Scientist: What is the target?

Colleague: It is a DUF448 domain-containing protein from Mollicutes, and our sequence may be just one domain of it. The site combines a helix near the C-terminus, the tail after it, and nearby strands and loops. Every structure and binding effect we discuss is a computational prediction, not a measurement.

Scientist: The target sequence is: MKHTPLRTCLITREKLPKNQLLRIVKTKDQGVIFDSTGKMNGRGAYIKNDIKVIKKAKQKKLLSKHFETDVHASLYETLEAMCHDA

The starting binder, a nanobody, is: QVQLVESGGGLVQAGGTLKLSCAASGSTSDIPLQAWYRQAPGKQRELVASINNYDGIYYADSVKGRFTISKDNAENTLYLRMNSLKPEDTAVYYCKALTFEGILPFTYWGQGTQVTVSS

The two are predicted to dock like this:
Amino acid sequence: MKHTPLRTCLITREKLPKNQLLRIVKTKDQGVIFDSTGKMNGRGAYIKNDIKVIKKAKQKKLLSKHFETDVHASLYETLEAMCHDA
Amino acid sequence: QVQLVESGGGLVQAGGTLKLSCAASGSTSDIPLQAWYRQAPGKQRELVASINNYDGIYYADSVKGRFTISKDNAENTLYLRMNSLKPEDTAVYYCKALTFEGILPFTYWGQGTQVTVSS
Repeated sequence: MKHTPLRTCLITREKLPKNQLLRIVKTKDQGVIFDSTGKMNGRGAYIKNDIKVIKKAKQKKLLSKHFETDVHASLYETLEAMCHDA
Repeated sequence: QVQLVESGGGLVQAGGTLKLSCAASGSTSDIPLQAWYRQAPGKQRELVASINNYDGIYYADSVKGRFTISKDNAENTLYLRMNSLKPEDTAVYYCKALTFEGILPFTYWGQGTQVTVSS
């Protein structure tokens, strides 16, 4: 098993291996989007790959608060689709 | 745009081992989320295991410790190694891929491969 770097989940504040997280990036020209490649440039944040955590973030608009901009509903739907319970 | 073909199913005795393969063809070589689902007769399709581009892996509780998901990006193939098989694992196993075109998600399914575990 490869060791992976730890990152902090924006919602739970847990420090988790990156392979237990999903990355979200504020881009210059496409707004705040899911990093589907894991390699996109931009200011990033991580959210735990857990359906309850993602739904909490959606309900409380926590990604909009973090990035200080409106976040399209489709981002939360994408994160839910990437999660194992979706 | 993506076609998924499962193989490797069959009849096996309880306690046995099978390895399922799912070959992906089409325009994408780095699929963000890939998964195995299964559906037993008279039951709803259920998630068995998934793997994403972050090497994040999930297993359903019923298979954890017995099944191993893996992928080969060079061959665009997803695998499920199934050890210590039980009659309860009998099902049609389906491969799923989630891709993106821009911000738009697209879901693809294979046609399934039958796994039968005899007691």

How do they meet?

Colleague: We number sequentially along each chain, without an antibody numbering scheme. The binder's Pro32 and Leu33 in CDR1, and Leu98 and Phe100 in CDR3, gather around the target's helical Met82. In CDR2, Asn53 and Tyr54 hydrogen-bond to the target's backbone, while Tyr58 joins framework Leu47 against the target's His84.

Scientist: How is Leu33Tyr + Ile57Thr + Leu98Trp expected to compare with the start?

Colleague: Binding is likely much impaired. Both leucines lay against the target's Met82, Leu98 also touching Ala81, while Ile57 in CDR2 had no lasting contact. The variant has no reliable placement. Aromatic rings may crowd the helix, but these mutations cannot be judged separately.

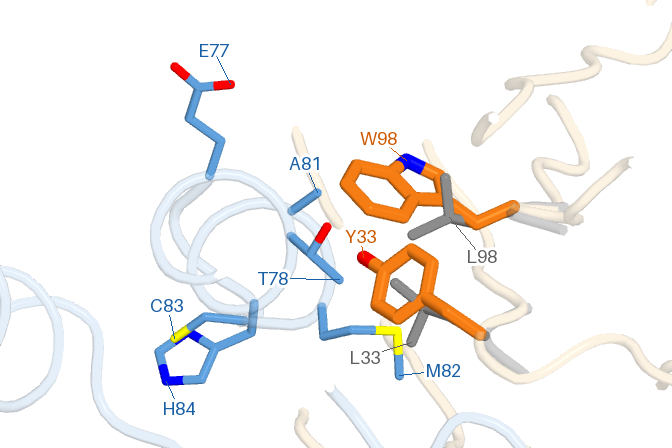
Leu98Trp and Leu33Tyr are overlaid on the earlier pose near Ala81 and Met82, with old side chains gray, new ones orange and target residues blue. Here and below, any dashes link polar atoms that lie close in one sampled model; the description keeps to bonds found in a majority of the models.

Scientist: What is the expected effect of Gly56Arg?

Colleague: It is expected to diminish binding greatly. Gly56 in CDR2 only grazed the target's Asn19, yet with arginine the complex becomes uncertain. The contacts don't explain that; perhaps the loop needs glycine's backbone freedom.

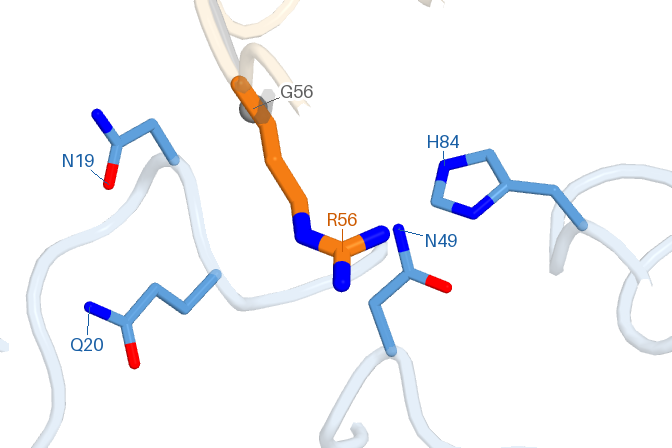
Gly56Arg is shown with the target's Asn19, Gln20, Asn49 and His84.

Scientist: Does Pro32Tyr + Leu33Ile + Ile57Leu weaken or strengthen the association?

Colleague: It weakens it sharply in the prediction. Pro32 rested against the target's Ser36 and Met82, Leu33 against Met82, and Ile57 had no regular partner. No dependable binding geometry emerges, so crowding by tyrosine is only a guess.

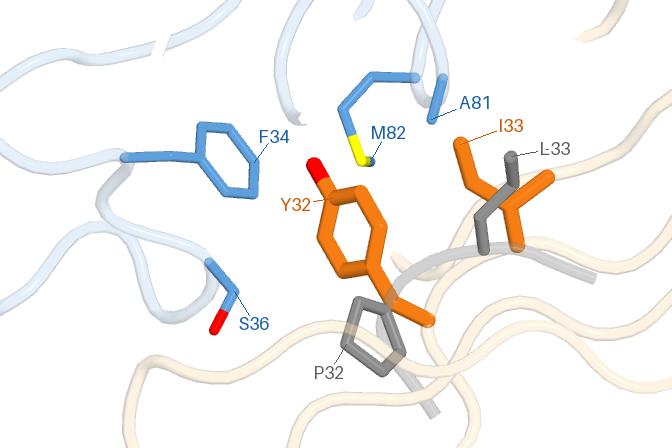
Pro32Tyr and Leu33Ile appear beside the target's Phe34, Ser36, Ala81 and Met82.

Scientist: Is Pro32Gly + Tyr54Arg tighter, looser or the same?

Colleague: Far looser, as modelled. Tyr54 lay against the target's Leu22, Arg23, Phe34 and Gly38, hydrogen-bonding to the backbone of Arg23 and Asp35. Arginine replaces that ring with a flexible, charged chain, while glycine removes the proline ring beside Met82. Either could matter, and the variant cannot be placed with confidence.

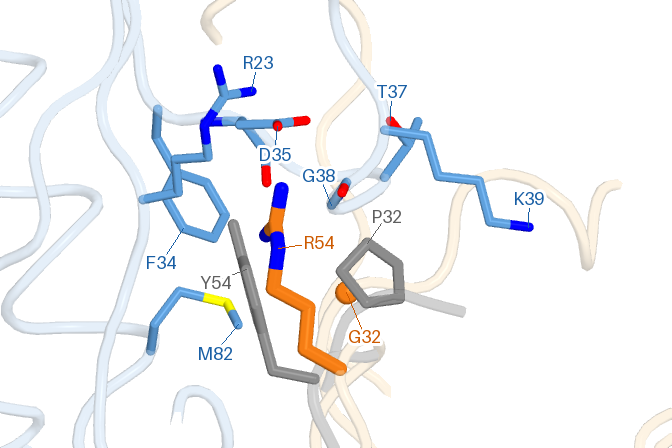
Tyr54Arg and Pro32Gly are overlaid on the earlier pose near the target's Arg23, Phe34, Asp35 and Met82.

Scientist: How does Pro32Ile alone compare?

Colleague: Binding is likely much impaired. Isoleucine keeps a hydrophobic side chain where proline met the target's Ser36 and Met82, but frees the backbone from proline's ring. In this sequence no trustworthy complex results, and the old contacts don't say why.

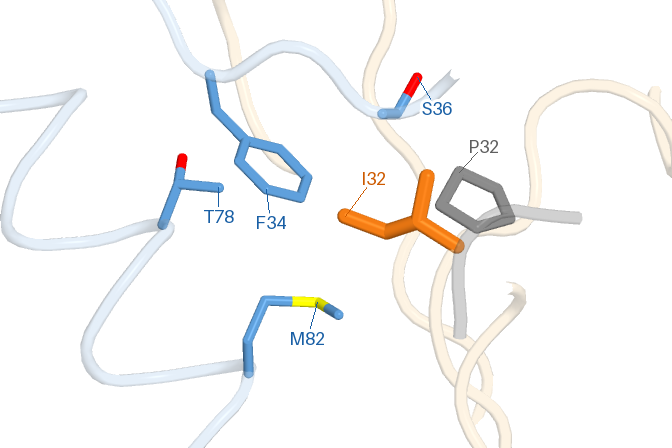
Pro32Ile is shown near the target's Phe34, Ser36, Thr78 and Met82.

Scientist: What should Leu33Tyr + Phe100Asn + Ile103Val do?

Colleague: We expect it to diminish binding substantially. Phe100 covered the target's Phe34, Thr78 and Met82, Leu33 met Met82, and Ile103 in CDR3 brushed the target's Ile33, Ser74 and Thr78. Polar asparagine may suit that largely hydrophobic patch poorly, but with no convincing pose and other mutations present, the cause stays open.

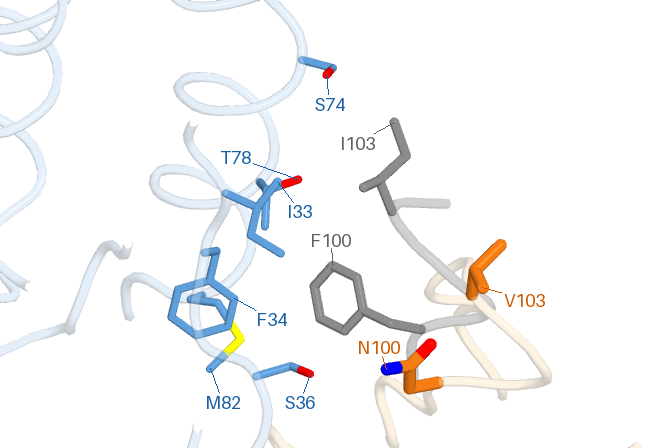
Phe100Asn and Ile103Val are overlaid on the earlier pose near the target's Ile33, Phe34, Thr78 and Met82.

Scientist: Does Leu33Ile + Phe100Tyr strengthen or weaken the association?

Colleague: It is predicted to weaken it severely, again without a settled pose. Both original residues touched the target's Met82. Branching nearer the backbone at 33, or a hydroxyl at 100, might disturb that fit. The start remains the best design so far.

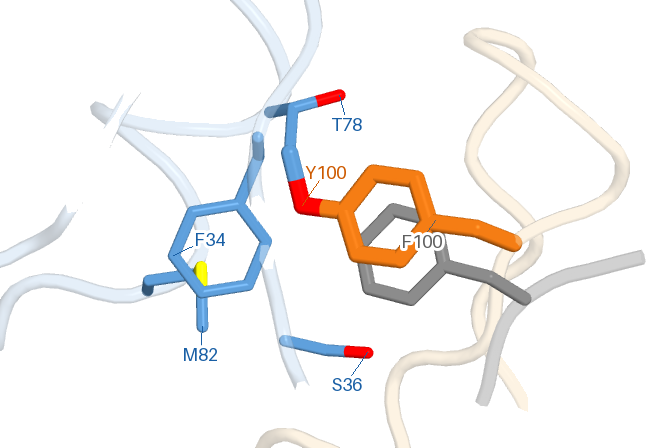
Phe100Tyr is drawn with the target's Phe34, Ser36, Thr78 and Met82.

Scientist: What is the verdict on Leu33Lys + Tyr54Asn + Ile103Leu?

Colleague: Tighter, by prediction. Lys33 keeps leucine's contact with the target's Met82 and adds a hydrogen bond to its backbone. Lysine plausibly suits a helix end, where carbonyls lack partners. Asn54 gives up tyrosine's contacts, instead touching the target's Asn19 and bonding to the Leu21 backbone. Leu103 settles against the target's Ser74 and Leu75, with a backbone hydrogen bond to Thr78.

The binder's Asn52 also reaches Met82, while Asn53 loses its bond to the target's Ser36. The mutations share the credit, and all carry forward as the best design so far.

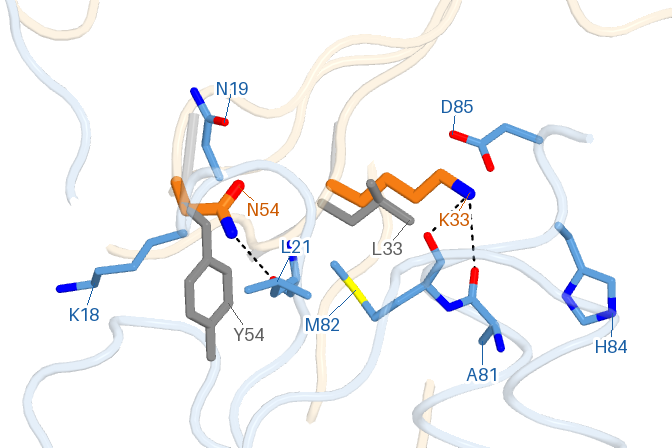
Tyr54Asn and Leu33Lys are shown with the target's Asn19, Leu21, Ala81 and Met82.

Scientist: Against that design, how does Ser50Thr + Leu98Ile fare?

Colleague: Binding is likely much impaired. Ser50 in CDR2 had no consistent target contact, while Leu98 sat against the target's Ala81 and Met82. Both replacements branch next to the backbone, which might upset the binder's own packing, but the complex is too uncertain to tell.

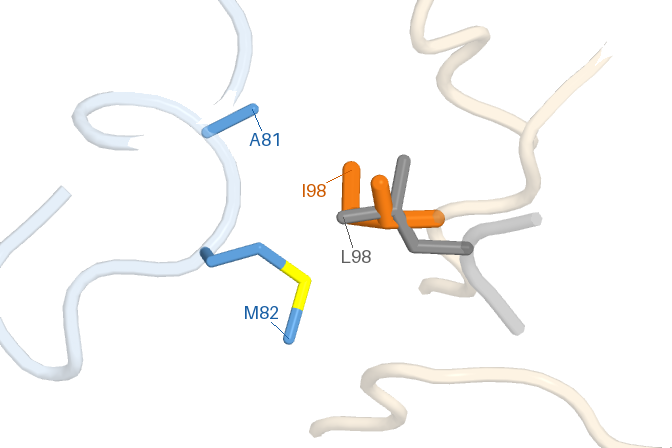
Leu98Ile appears beside the target's Ala81 and Met82.

Scientist: What effect is expected from Pro32Ile on the best design so far?

Colleague: It is expected to enhance binding, and it carries forward. Ile32 keeps proline's contact with the target's Met82 but leaves Ser36. The binder's Asn53 regains its bond to the Ser36 backbone, Phe100 trades Met82 for Ser36, and Pro105 reaches the target's Glu77, although Leu103 leaves Ser74 and Leu75.

This same mutation was strongly unfavorable in the starting sequence. Its value therefore seems to depend on the mutations adopted since, perhaps because they seat the loops differently.

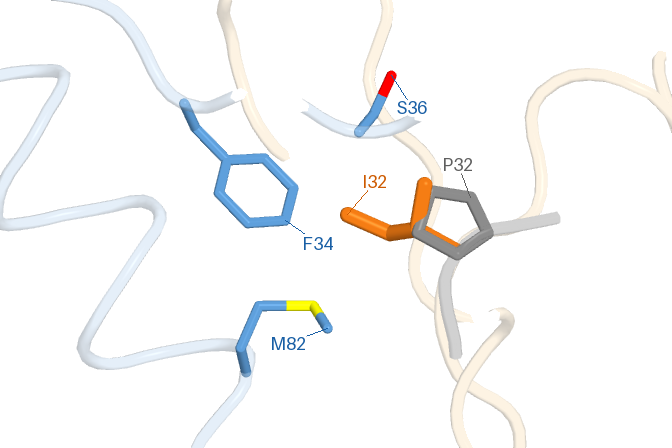
Pro32Ile is drawn with the target's Phe34, Ser36 and Met82.

Scientist: Does Tyr58Phe weaken or strengthen the association?

Colleague: Neither, to any clear degree, in the prediction. Both rings rest against the target's His84, suggesting that the hydroxyl contributes little. Tyr58 stays.

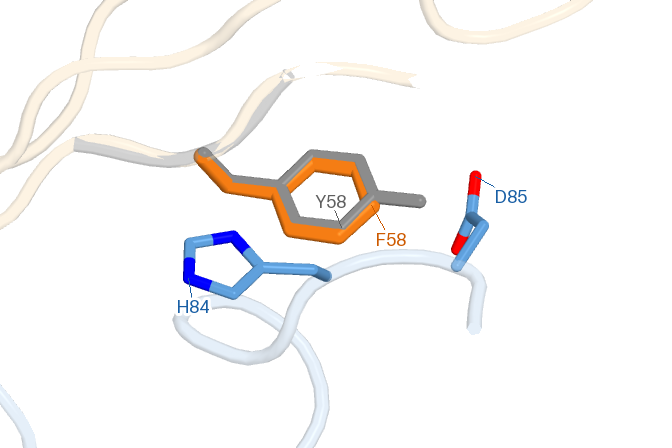
Tyr58Phe is shown beside the target's His84 and Asp85.

Scientist: Is Asn53His + Phe100Leu tighter, looser or the same?

Colleague: The modelled binding is tighter. His53 exchanges asparagine's hydrogen bond to the target's Ser36 backbone for contact with Phe34 and Ser36. Leu100 withdraws from those same residues but keeps Thr78. Meanwhile the binder's Ile32 reaches Phe34, and framework Tyr37 hydrogen-bonds to the target's Asp85. Shrinking residue 100 may make room for its neighbors around Phe34, though neither mutation is isolated. Both join the best design so far.

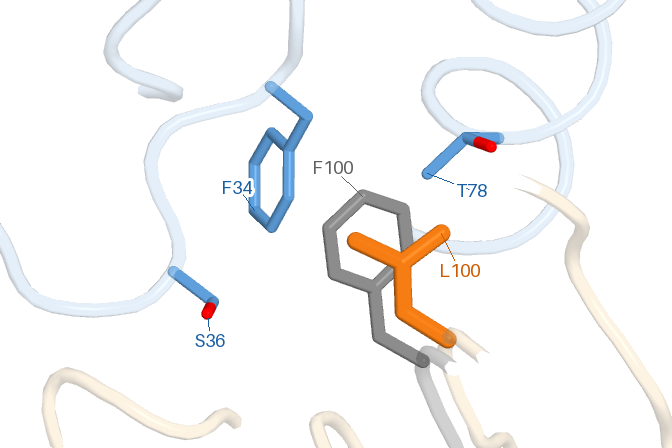
Phe100Leu is shown with the target's Phe34, Ser36 and Thr78.

Scientist: How does Ile32Asp compare with that?

Colleague: Binding is likely much impaired. Ile32 touched the target's Phe34 and Met82; aspartate retains only Met82. The binder's Asn52 also loses Met82 and Leu100 loses Thr78, although Leu103 makes a backbone bond to Thr78 and Pro105 moves from Glu77 to Ala81. A carboxylate probably pays heavily for shedding water beside these hydrophobic side chains.

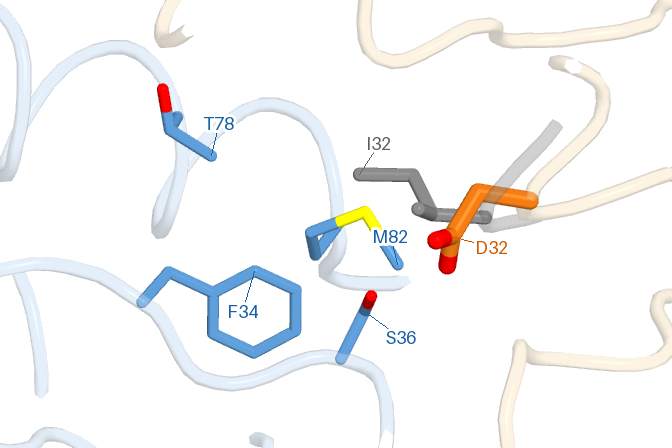
Ile32Asp appears among the target's Phe34, Ser36, Thr78 and Met82.

Scientist: What do you expect from Ile32Val + Asn52Thr + His53Ile?

Colleague: It is expected to diminish binding. Val32 and Thr52 still touch the target's Met82, and Ile53 keeps Ser36, but positions 32 and 53 both lose Phe34. The binder's Tyr37 loses its bond to Asp85, while Asp55 gains a backbone bond to the target's Asn19. Hydrophobicity alone seems insufficient; reaching Phe34 may matter too.

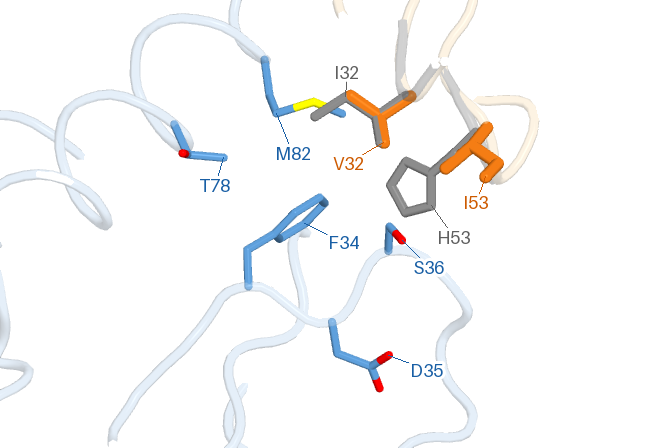
Ile32Val and His53Ile are drawn near the target's Phe34, Ser36 and Met82.

Scientist: Does Asp55Tyr + Lys96Gly + Leu98Met strengthen or weaken the association?

Colleague: It weakens it greatly, according to the prediction, and the binder shifts position. Asp55 in CDR2 only skimmed the target's Asn19, whereas Tyr55 lies against Leu21, Leu22, Arg23 and Phe34 and bonds to the backbone of Arg23 and Asp35, much as Tyr54 once did. Met98 keeps the target's Ala81 and Met82, and position 96 in CDR3 has no stable contact either way.

The binder's Asn54 now meets the target's Ser36 and Thr37, and Tyr37 switches its bond from Asp85 to the Ala86 backbone. Lys33 loses its bond to Met82, and His53 leaves Phe34. The new contacts apparently don't compensate, though removing Lys96 could also affect the binder itself.

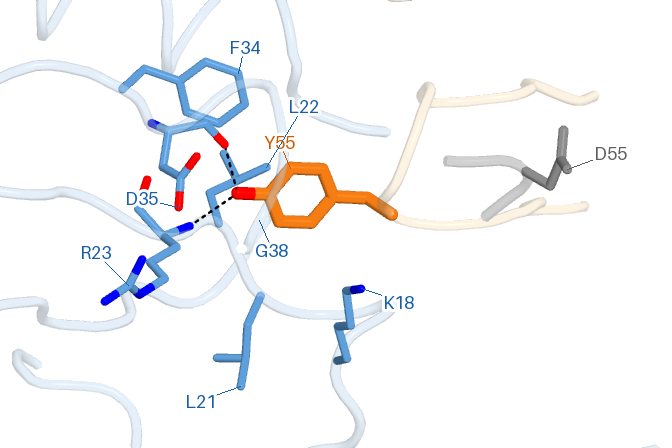
Asp55Tyr is shown near the target's Leu21, Arg23, Phe34 and Asp35, with the old binder overlaid on the new pose.

Scientist: And your verdict on Lys33Ile + Tyr58His?

Colleague: Much looser, as computed. In the best design so far, Lys33 hydrogen-bonds to the backbone of the target's Ala81, Met82 and Cys83. Isoleucine touches Met82 and Asp85 but cannot make those bonds. Position 58 moves from the target's His84 to Ala86, Asn52 leaves Met82, and Asn54 loses its bonds to the backbone of Lys18 and Leu21. Losing the lysine's amine is a plausible cause, but His58 may contribute.

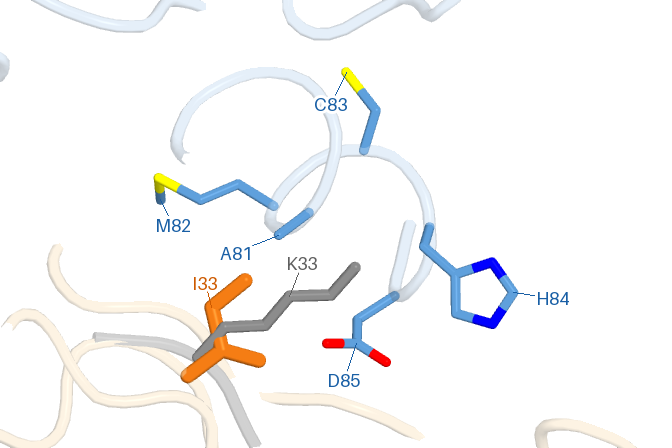
Lys33Ile is shown beside the target's Ala81, Met82, Cys83 and Asp85.

Scientist: Which design is best overall?

Colleague: The one with Pro32Ile + Leu33Lys + Asn53His + Tyr54Asn + Phe100Leu + Ile103Leu. It is predicted to bind far better than the start, and its modelled interface is confident.

Its sequence is: QVQLVESGGGLVQAGGTLKLSCAASGSTSDIIKQAWYRQAPGKQRELVASINHNDGIYYADSVKGRFTISKDNAENTLYLRMNSLKPEDTAVYYCKALTLEGLLPFTYWGQGTQVTVSS

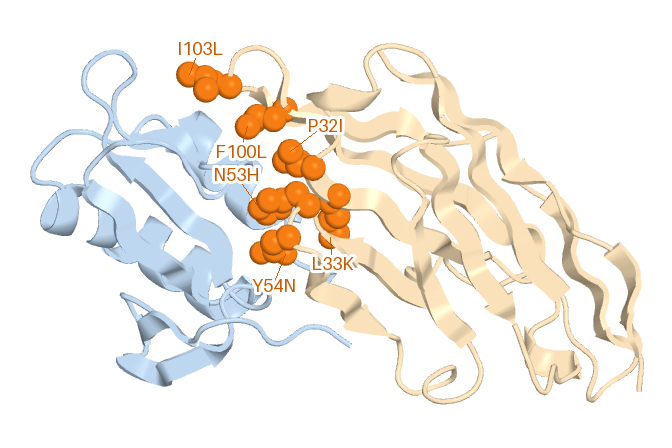
The whole final complex has the target in pale blue, the binder in pale orange and the mutated side chains as orange spheres.

Scientist: So what does this target want from a binder?

Colleague: The predictions favor hydrophobic cover for its Phe34, Met82 and helix face, bordered by hydrogen bonds. On the binder, that means isoleucine at 32, histidine's ring at 53, leucines at 98 and 100, and Leu103 and Pro105 alongside. Lys33 bonds to the backbone at the target's helix end, Asn54 to the backbone of Lys18 and Leu21, and Tyr37 to Asp85. Beside the target's His84, Leu47 pairs with either tyrosine or phenylalanine at 58.

They disfavor aspartate at 32 and, at least in the starting sequence, arginine at 56. More tentatively, avoid combinations that give up Phe34 or the bonds from Lys33. Most of these preferences come from grouped mutations, and Pro32Ile shows that they can reverse when the rest of the binder changes.